Side-chain changes in a minibinder for a PemK/MazF family toxin

Our target is a bacterial PemK/MazF family toxin from a type II toxin-antitoxin system: MTLKYQPRTRAVLMCRFDGFNEPEMVKTRPVVILAKHKHNSKLVTVVPLSTTAPEKVCVHHHLLSSNPKPGEDKSKQVWAKCDMIYTLSTDRLELFSIRTRQGRQIANACIGEADFESIRDAVRAALSLHQPQSATVNNGALAQKL

Our starting design is a helical minibinder of 94 residues: SLRRAYRRAQRYFSRERSAREDRRGRRRLRRLLRRAAAALGISAGDSAEYLRRFDRLFDMYALEKRRQGFSGAASIFLIKYANILAHIRRIAAQ

Backbone model:
């Protein structure tokens, strides 16, 4: 079912990546909403989540503090791949559903503020961006910002 | 202070340490992080999240040191550690 609204930042939803080409995402995977599009309510920017650990951990990877997927073990390792940034239609998004005594129900999921901030840091690194008062990463510049 | 915590981490990662040294160094760096958060008025409950992130980050460092070498693993640790410290400062200022 197509969403009737633009999801909020930090929300976690299932996303269809059909029609893309490898090595892009091509499977349905959970995503974190990184940003709402300010001018088109049918667009959002997302990063994908994966239970597969990166072959080589890089600065643009973030291990979530807990598994945000409803109905799963919270301790299961889930990685955000913050170099794989997609702006795409909300038509690709779907809320989680879980089985209950009354049948399948919609379940909302989100990540916490600390995880979201870490994802933003990893995106910034992936895109070679700097914060307004940032310098390139080096020992002296990092110490000065603190 | 957060600056002291970061500079101590820089010094620690200036060379590769043994597994035994990492156990001791991890405890010392963790203690500095806890103290820096407390000095900024972060409650023990709130600081627990930052300490969990530190522990996961150190676990990743130890693994990646074996897999891809000390220099790369240390660099990633320091970058991500600085981000944790910056986040603490931002929250404390609110």
């Amino acid at each position: 079912m197509t969403l009737k609204y633009q999801p909020r930042t930090r929300a976690v939803l299932m996303c269809r990546f059909d029609g893309f080409n490898e090595p892009e995402m091509v499977k349905t995977r959970p995503v974190v909403i990184l940003a709402k599009h300010k001018h088109n309510s049918k667009l959002v920017t997302v990063v994908p989540l994966s239970t597969t650990a990166p072959e080589k951990v890089c600065v643009h990877h973030h291990l979530l503090s807990s598994n945000p997927k409803p109905g799963e073990d919270k301790s299961k390792q889930v990685w955000a791949k913050c170099d794989m940034i997609y702006t795409l239609s909300t038509d690709r998004l779907e809320l989680f559903s879980i089985r209950t005594r009354q049948g399948r129900q919609i379940a909302n999921a989100c990540i916490g503020e600390a995880d979201f901030e870490s994802i933003r840091d990893a995106v910034r690194a992936a895109l070679s961006l700097h914060q307004p008062q940032s310098a390139t990463v080096n020992n002296g510049a990092l110490a000065q910002k603190l | 202070s957060l600056r002291r915590a970061y500079r101590r981490a820089q010094r620690y990662f200036s060379r590769e340490r043994s597994a035994r040294e990492d156990r001791r160094g991890r405890r010392r760096l963790r203690r500095l992080l806890r103290r820096a958060a407390a000095a900024l008025g972060i409650s023990a409950g709130d600081s627990a999240e930052y300490l969990r992130r530190f522990d996961r980050l150190f676990d990743m460092y130890a693994l990646e040191k074996r897999r891809q070498g000390f220099s790369g693993a240390a660099s990633i640790f320091l970058i991500k550690y600085a981000n944790i410290l910056a986040h603490i400062r931002r929250i404390a200022a609110q």

The site on the target has three parts: a stretch of loop and strand from Pro54 to Ser65, with Trp79 alongside; an acidic helix that includes Glu113 through Asp121; and the C-terminal end, around Leu142 and Leu146. Nothing here has been measured, and every structure and outcome comes from computation. We compare each mutant with the best design so far, the incumbent, and keep its mutations only if it does better.

We begin with H87K, in binder helix 4, where the histidine rests against the target's Ala114 and Glu117. Predicted binding is about the same. Lysine still meets Glu117, and its positive charge may offset the hydrogen bonds that the binder's Arg53 and Arg89 lose in this mutant.

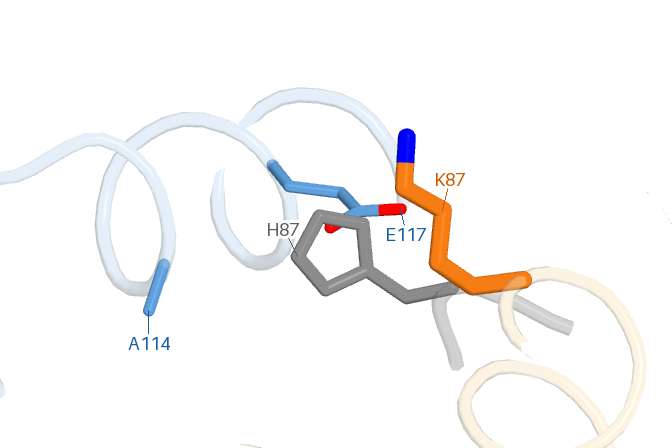
H87K near target Ala114 and Glu117, with the old side chain gray, the new one orange and target residues blue. Each close-up shows one of several predicted models, with close polar atoms joined by dashes; the description keeps to bonds found in a majority of the models.

Now take Q68R with H87R. Besides the same histidine, this replaces Gln68 in helix 3, which touches the target's Lys56 and hydrogen-bonds to the backbone of its Val57. The result is a predicted loss, with no reliable bound structure. An arginine beside Lys56 could be repelled, but we cannot separate the two mutations.

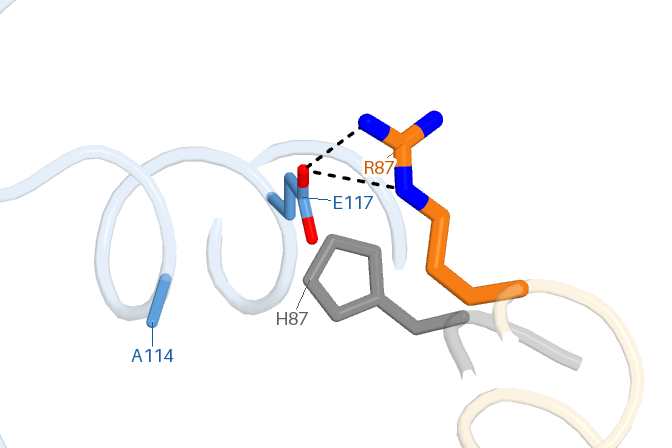
H87R, shown with Ala114 and Glu117 of the target.

In I76S, the residue replaced is a helix 4 isoleucine lying against the target's Cys58 and Val59. Predicted binding is far weaker, and the binder's placement becomes uncertain. Serine is small and polar, so it probably cannot cover this nonpolar patch as isoleucine does.

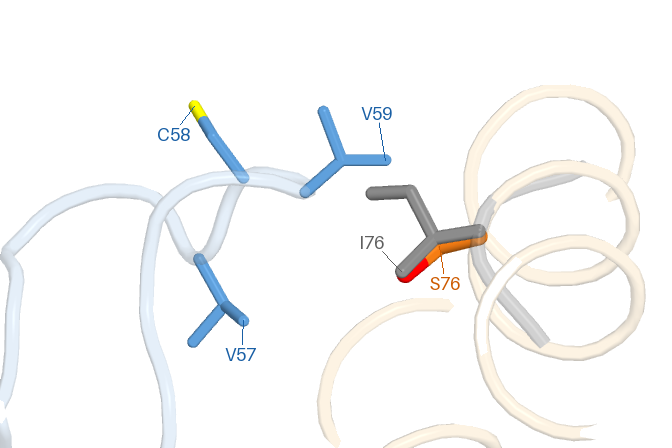
I76S, laid onto the incumbent's pose, with target Val57, Cys58 and Val59.

R90A changes a helix 4 arginine that forms a salt bridge with the target's Glu117. Here predicted binding weakens. There is no dependable structure to inspect, but alanine cannot make that charge pair, which seems to be useful in the starting design.

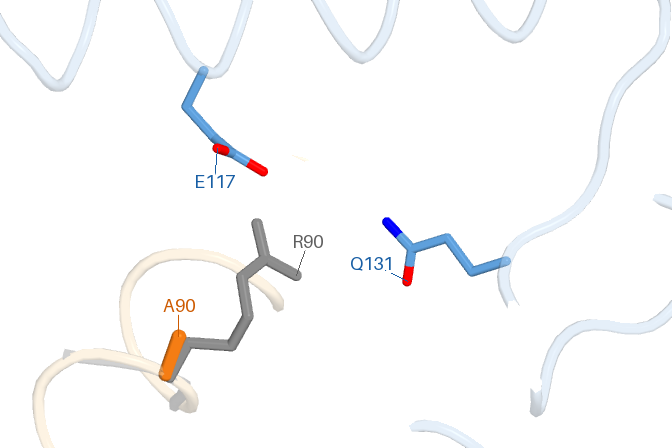
R90A, laid onto the incumbent's pose, with target Glu117 and Gln131.

What about E49Y? The binder's Glu49, in helix 3, only grazes the target's Ser65 and Ala114. We get a predicted loss, and the bound arrangement is unclear. A bulky ring may fit this edge poorly, though such faint contacts explain little.

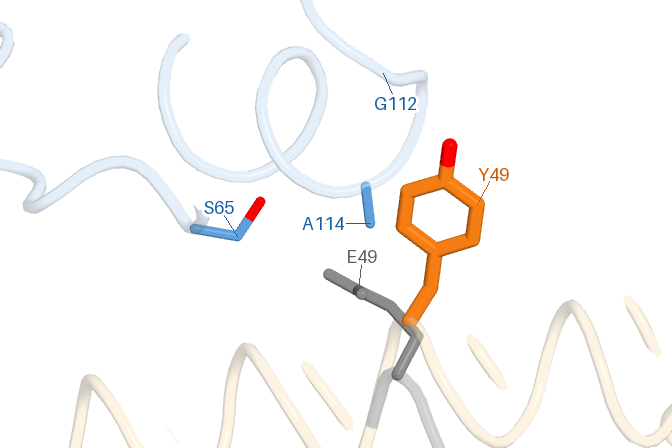
E49Y beside the target's Ser65, Gly112 and Ala114.

Further along helix 3, E64V replaces a glutamate that leans on the target's Val57. The predicted gain is large, and this mutant becomes the incumbent. The new valine meets the same partner, while binder Glu49 settles against target Ala114 and binder Leu63 against target Trp79. Holding a carboxylate against a nonpolar group costs it some of its surrounding water, and valine likely supplies the contact without that penalty.

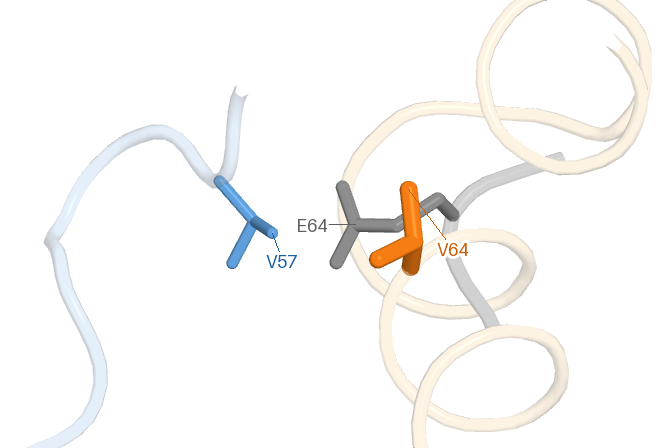
E64V and the target's Val57.

With Val64 in place, we try E49K and K80E together. Binder Glu49 now touches target Ala114 and hydrogen-bonds to its backbone. Lys80, in helix 4, lies along target Val59 and hydrogen-bonds to the backbone there and at His61. Predicted binding is much weaker, with no trustworthy pose. Glutamate cannot donate hydrogen bonds as lysine does, although either charge reversal could contribute.

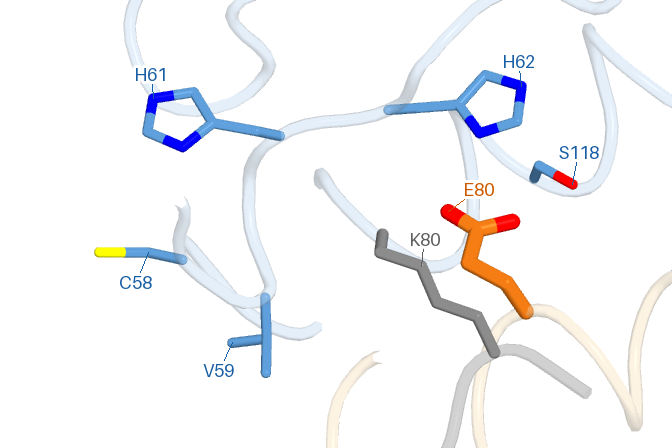
K80E among target Cys58, Val59, His61, His62 and Ser118.

K80L changes that lysine alone, with its packing on target Val59 and its bonds to the target backbone. This is a large predicted loss. Leucine still touches Val59, but the hydrogen bonds are gone, and among other adjustments binder Glu49 approaches the like-charged target Glu113. The lysine's amino group therefore seems to provide something that nonpolar contact cannot replace.

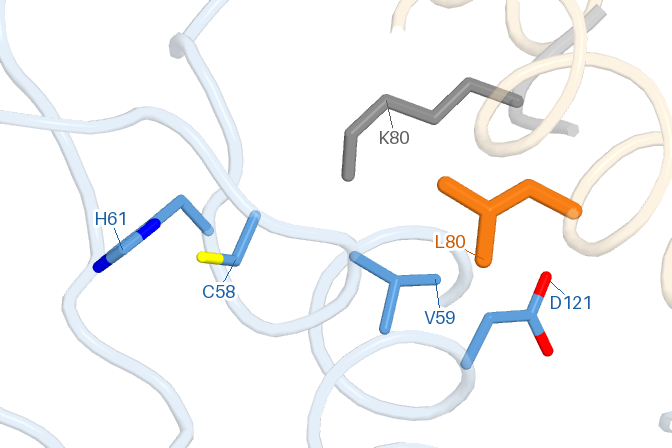
K80L with target Cys58, Val59, His61 and Asp121.

E49D shortens the binder glutamate that contacts target Ala114 and its backbone. Predicted binding hardly moves, so Glu49 stays. Aspartate only just reaches Ala114, which suggests that this hydrogen bond is worth little.

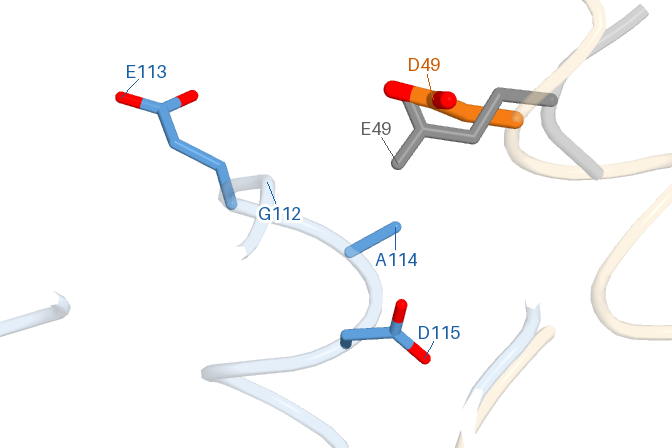
E49D next to target Gly112, Glu113, Ala114 and Asp115.

Next come A86Q and I91K, at two helix 4 positions that have no consistent contact with the target. Predicted binding is stronger, and both mutations join the incumbent. Gln86 brushes the target's Lys145 and Leu146, while Lys91 has no steady partner, so direct contacts do not explain the result. Polar residues may suit these positions better, but we cannot credit either one alone.

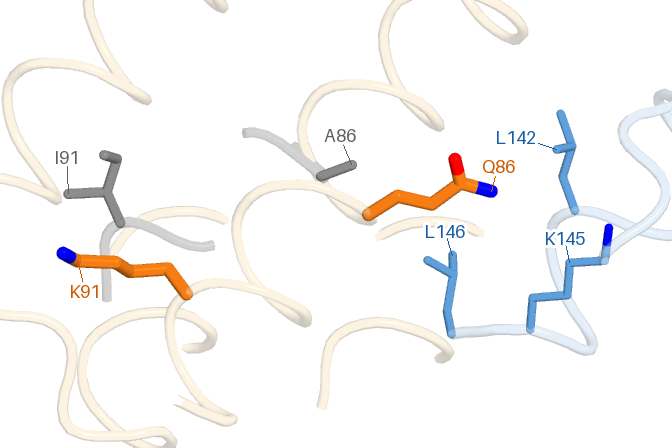
A86Q and I91K, with the target's Leu142, Lys145 and Leu146.

M60A trims a helix 3 methionine that lightly touches the target's Val57, Cys58, His61, Leu63 and Trp79. A predicted loss follows. Alanine keeps only faint contact with that Leu63 and Trp79, and binder Ile76 comes away from target Val57. Methionine probably fills useful space, even though each of its contacts is light.

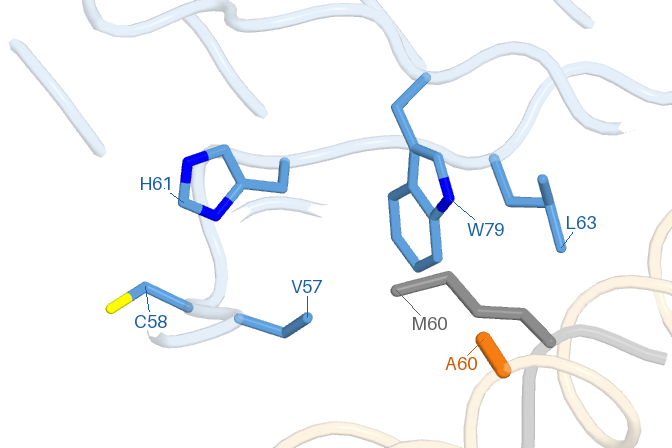
M60A amid target Val57, Cys58, His61, Leu63 and Trp79.

K80Y puts an aromatic ring in place of the lysine bonded to the backbone of target Val59 and His61. Predicted binding falls sharply, and the binder cannot be placed with confidence. Tyrosine can donate a hydrogen bond, but its rigid, uncharged side chain presumably cannot reproduce the lysine's arrangement.

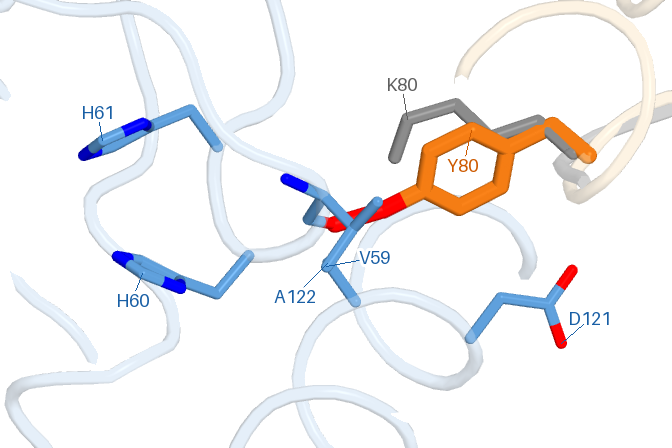
K80Y with target Val59, His60, His61, Asp121 and Ala122.

Over in helix 1, R7F replaces an arginine with no lasting target contact. The mutant shows a large predicted loss. Phenylalanine reaches the target's Ala143, and helix 3 picks up contacts too, while binder Ile76 loses target Val57. These changes do not account for so large an effect, and they remind us that added contacts need not make a better design.

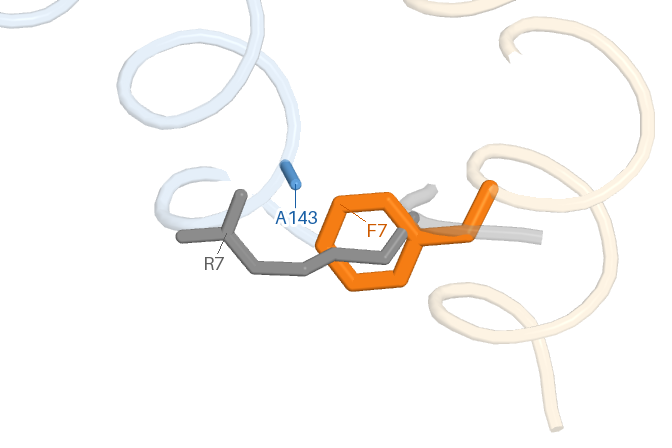
R7F and the target's Ala143.

R53Y and R56Q change two helix 3 arginines at once. Arg53 touches target Ala114 and pairs with Asp121; Arg56 packs against and hydrogen-bonds to target Ser65, and pairs with Asp115. Predicted binding is far weaker. The binder shifts, bringing Tyr53 onto the target's Val57, Leu63 and Trp79, and Gln56 onto its Val57 and the backbone of Glu55. Losing both salt bridges may release the binder from the acidic helix, but the share of each mutation is unknown.

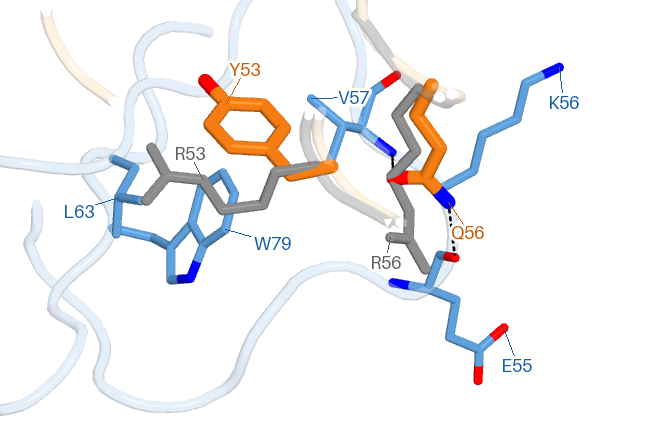
R53Y and R56Q, with the old binder laid onto the new pose, near target Glu55, Lys56, Val57, Leu63 and Trp79.

Now consider M60A with K80H, replacing the methionine near target Trp79 and the lysine bonded to target Val59 and His61. The predicted loss is large. Histidine keeps the Val59 backbone bond but misses His61, while alanine meets the target's Leu63 and Trp79. Since M60A alone costs less, the histidine likely adds to the damage.

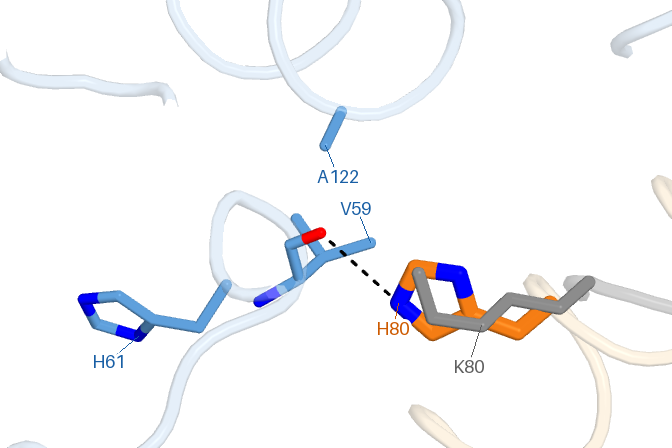
K80H beside target Val59, His61 and Ala122.

R53L exchanges the arginine that touches target Ala114 and forms a salt bridge with Asp121. This gives a predicted gain, and a new incumbent. Leucine nestles against the target's Ser65, Ala114 and Asp115. The binder's Tyr50, Arg56 and Met60 gain contacts with target Ala114, Leu63 and Val57 respectively, although binder Ile76 leaves Val57. A compact nonpolar residue seems to seat helix 3 well enough to outweigh the lost charge pair.

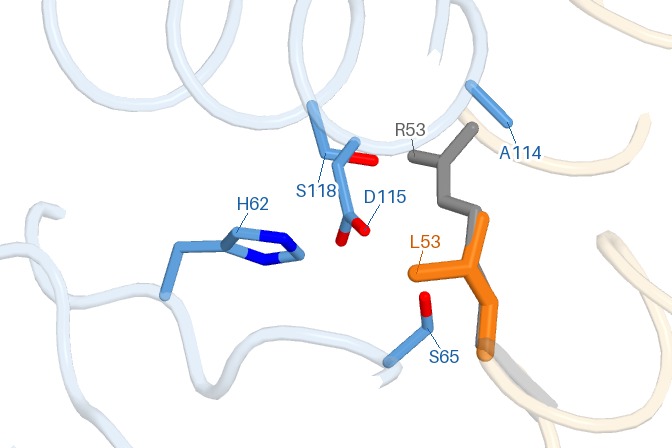
R53L, with the old binder laid onto the new pose, near target His62, Ser65, Ala114, Asp115 and Ser118.

R90Q alters an arginine that, in this incumbent, only skims the target's Glu117. Predicted binding is essentially unchanged, and Arg90 stays. Glutamine makes no steady contact. The contrast with R90A may arise because there is no longer a salt bridge to lose, though the replacement also differs.

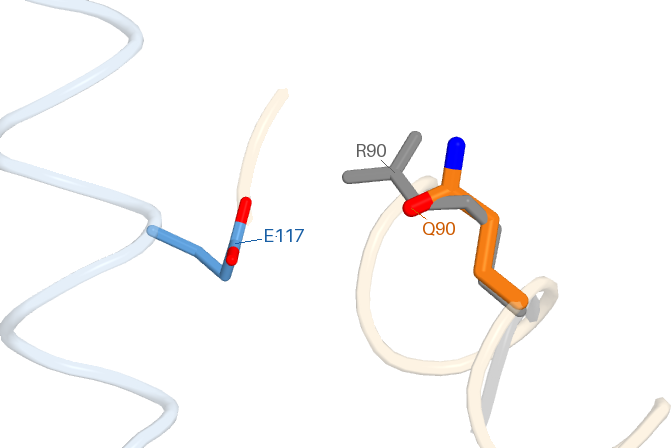
R90Q and the target's Glu117.

Next door, R89Y replaces an arginine that hydrogen-bonds to the backbone of target Lys145 and lies against Leu146. We see neither a clear predicted gain nor a loss, so the incumbent stands. Tyrosine grazes target Leu142, and binder Leu85 moves from Leu146 to Leu142. This end of the target apparently accepts more than one arrangement.

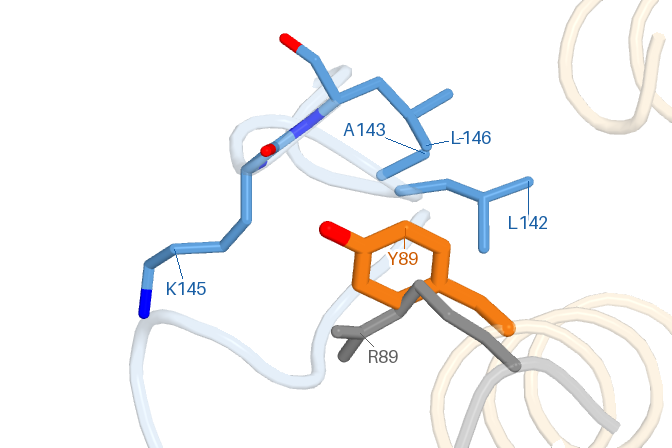
R89Y with target Leu142, Ala143, Lys145 and Leu146.

M60L changes the methionine that now rests on the target's Val57 and Trp79. Predicted binding holds level, and Met60 is retained. Leucine covers both residues as well as target Leu63. Taken with the alanine mutant, this suggests that nonpolar bulk matters here more than exact shape.

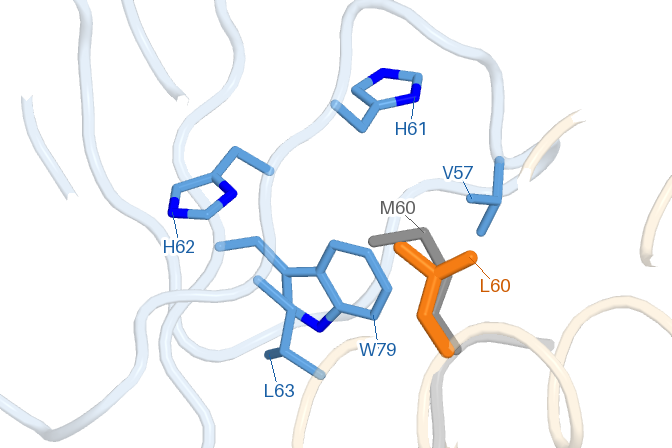
M60L among target Val57, His61, His62, Leu63 and Trp79.

The best design of the series thus carries R53L, E64V, A86Q and I91K: SLRRAYRRAQRYFSRERSAREDRRGRRRLRRLLRRAAAALGISAGDSAEYLRLFDRLFDMYALVKRRQGFSGAASIFLIKYANILQHIRRKAAQ

Its predicted binding is far stronger than that of the starting design, and its interface is modelled with confidence. In this complex, binder Lys91 forms a salt bridge with target Glu113, a contact not evident when that mutation first appears.

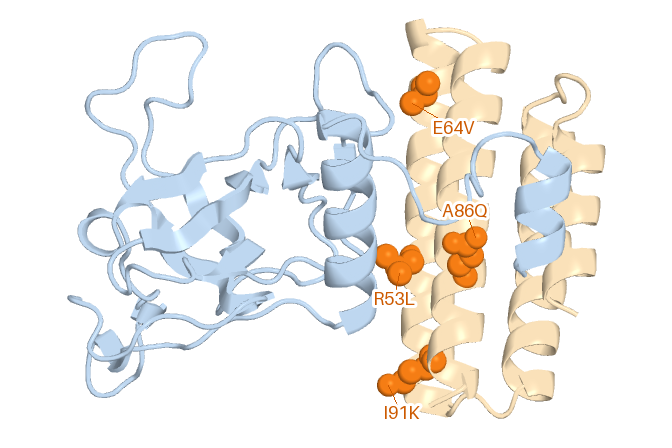
The whole final complex, with the target pale blue, the binder pale orange and side chains that differ from the start as orange spheres.

So what does this target want from a binder? Along its stretch from Val57 to His61, the predictions favor nonpolar packing around a precise polar anchor. On the binder, that means valine at 64, isoleucine at 76, methionine or leucine at 60, and lysine at 80 to reach the backbone of target Val59 and His61. Toward the acidic helix, they favor leucine at binder position 53, with Arg56 retained beside it, and Gln86 and Lys91 as a pair. Binder position 49 accepts either acidic residue, and Lys87, Tyr89 and Gln90 are tolerated in the designs where they are tried.

The predictions argue against aromatic replacements like the binder's Phe7 and Tyr49, against shrinking its side chains at 60 or 76, and against leaving a glutamate at 64. Most consistently, they argue against replacing Lys80, since every mutant that does so shows a large predicted loss.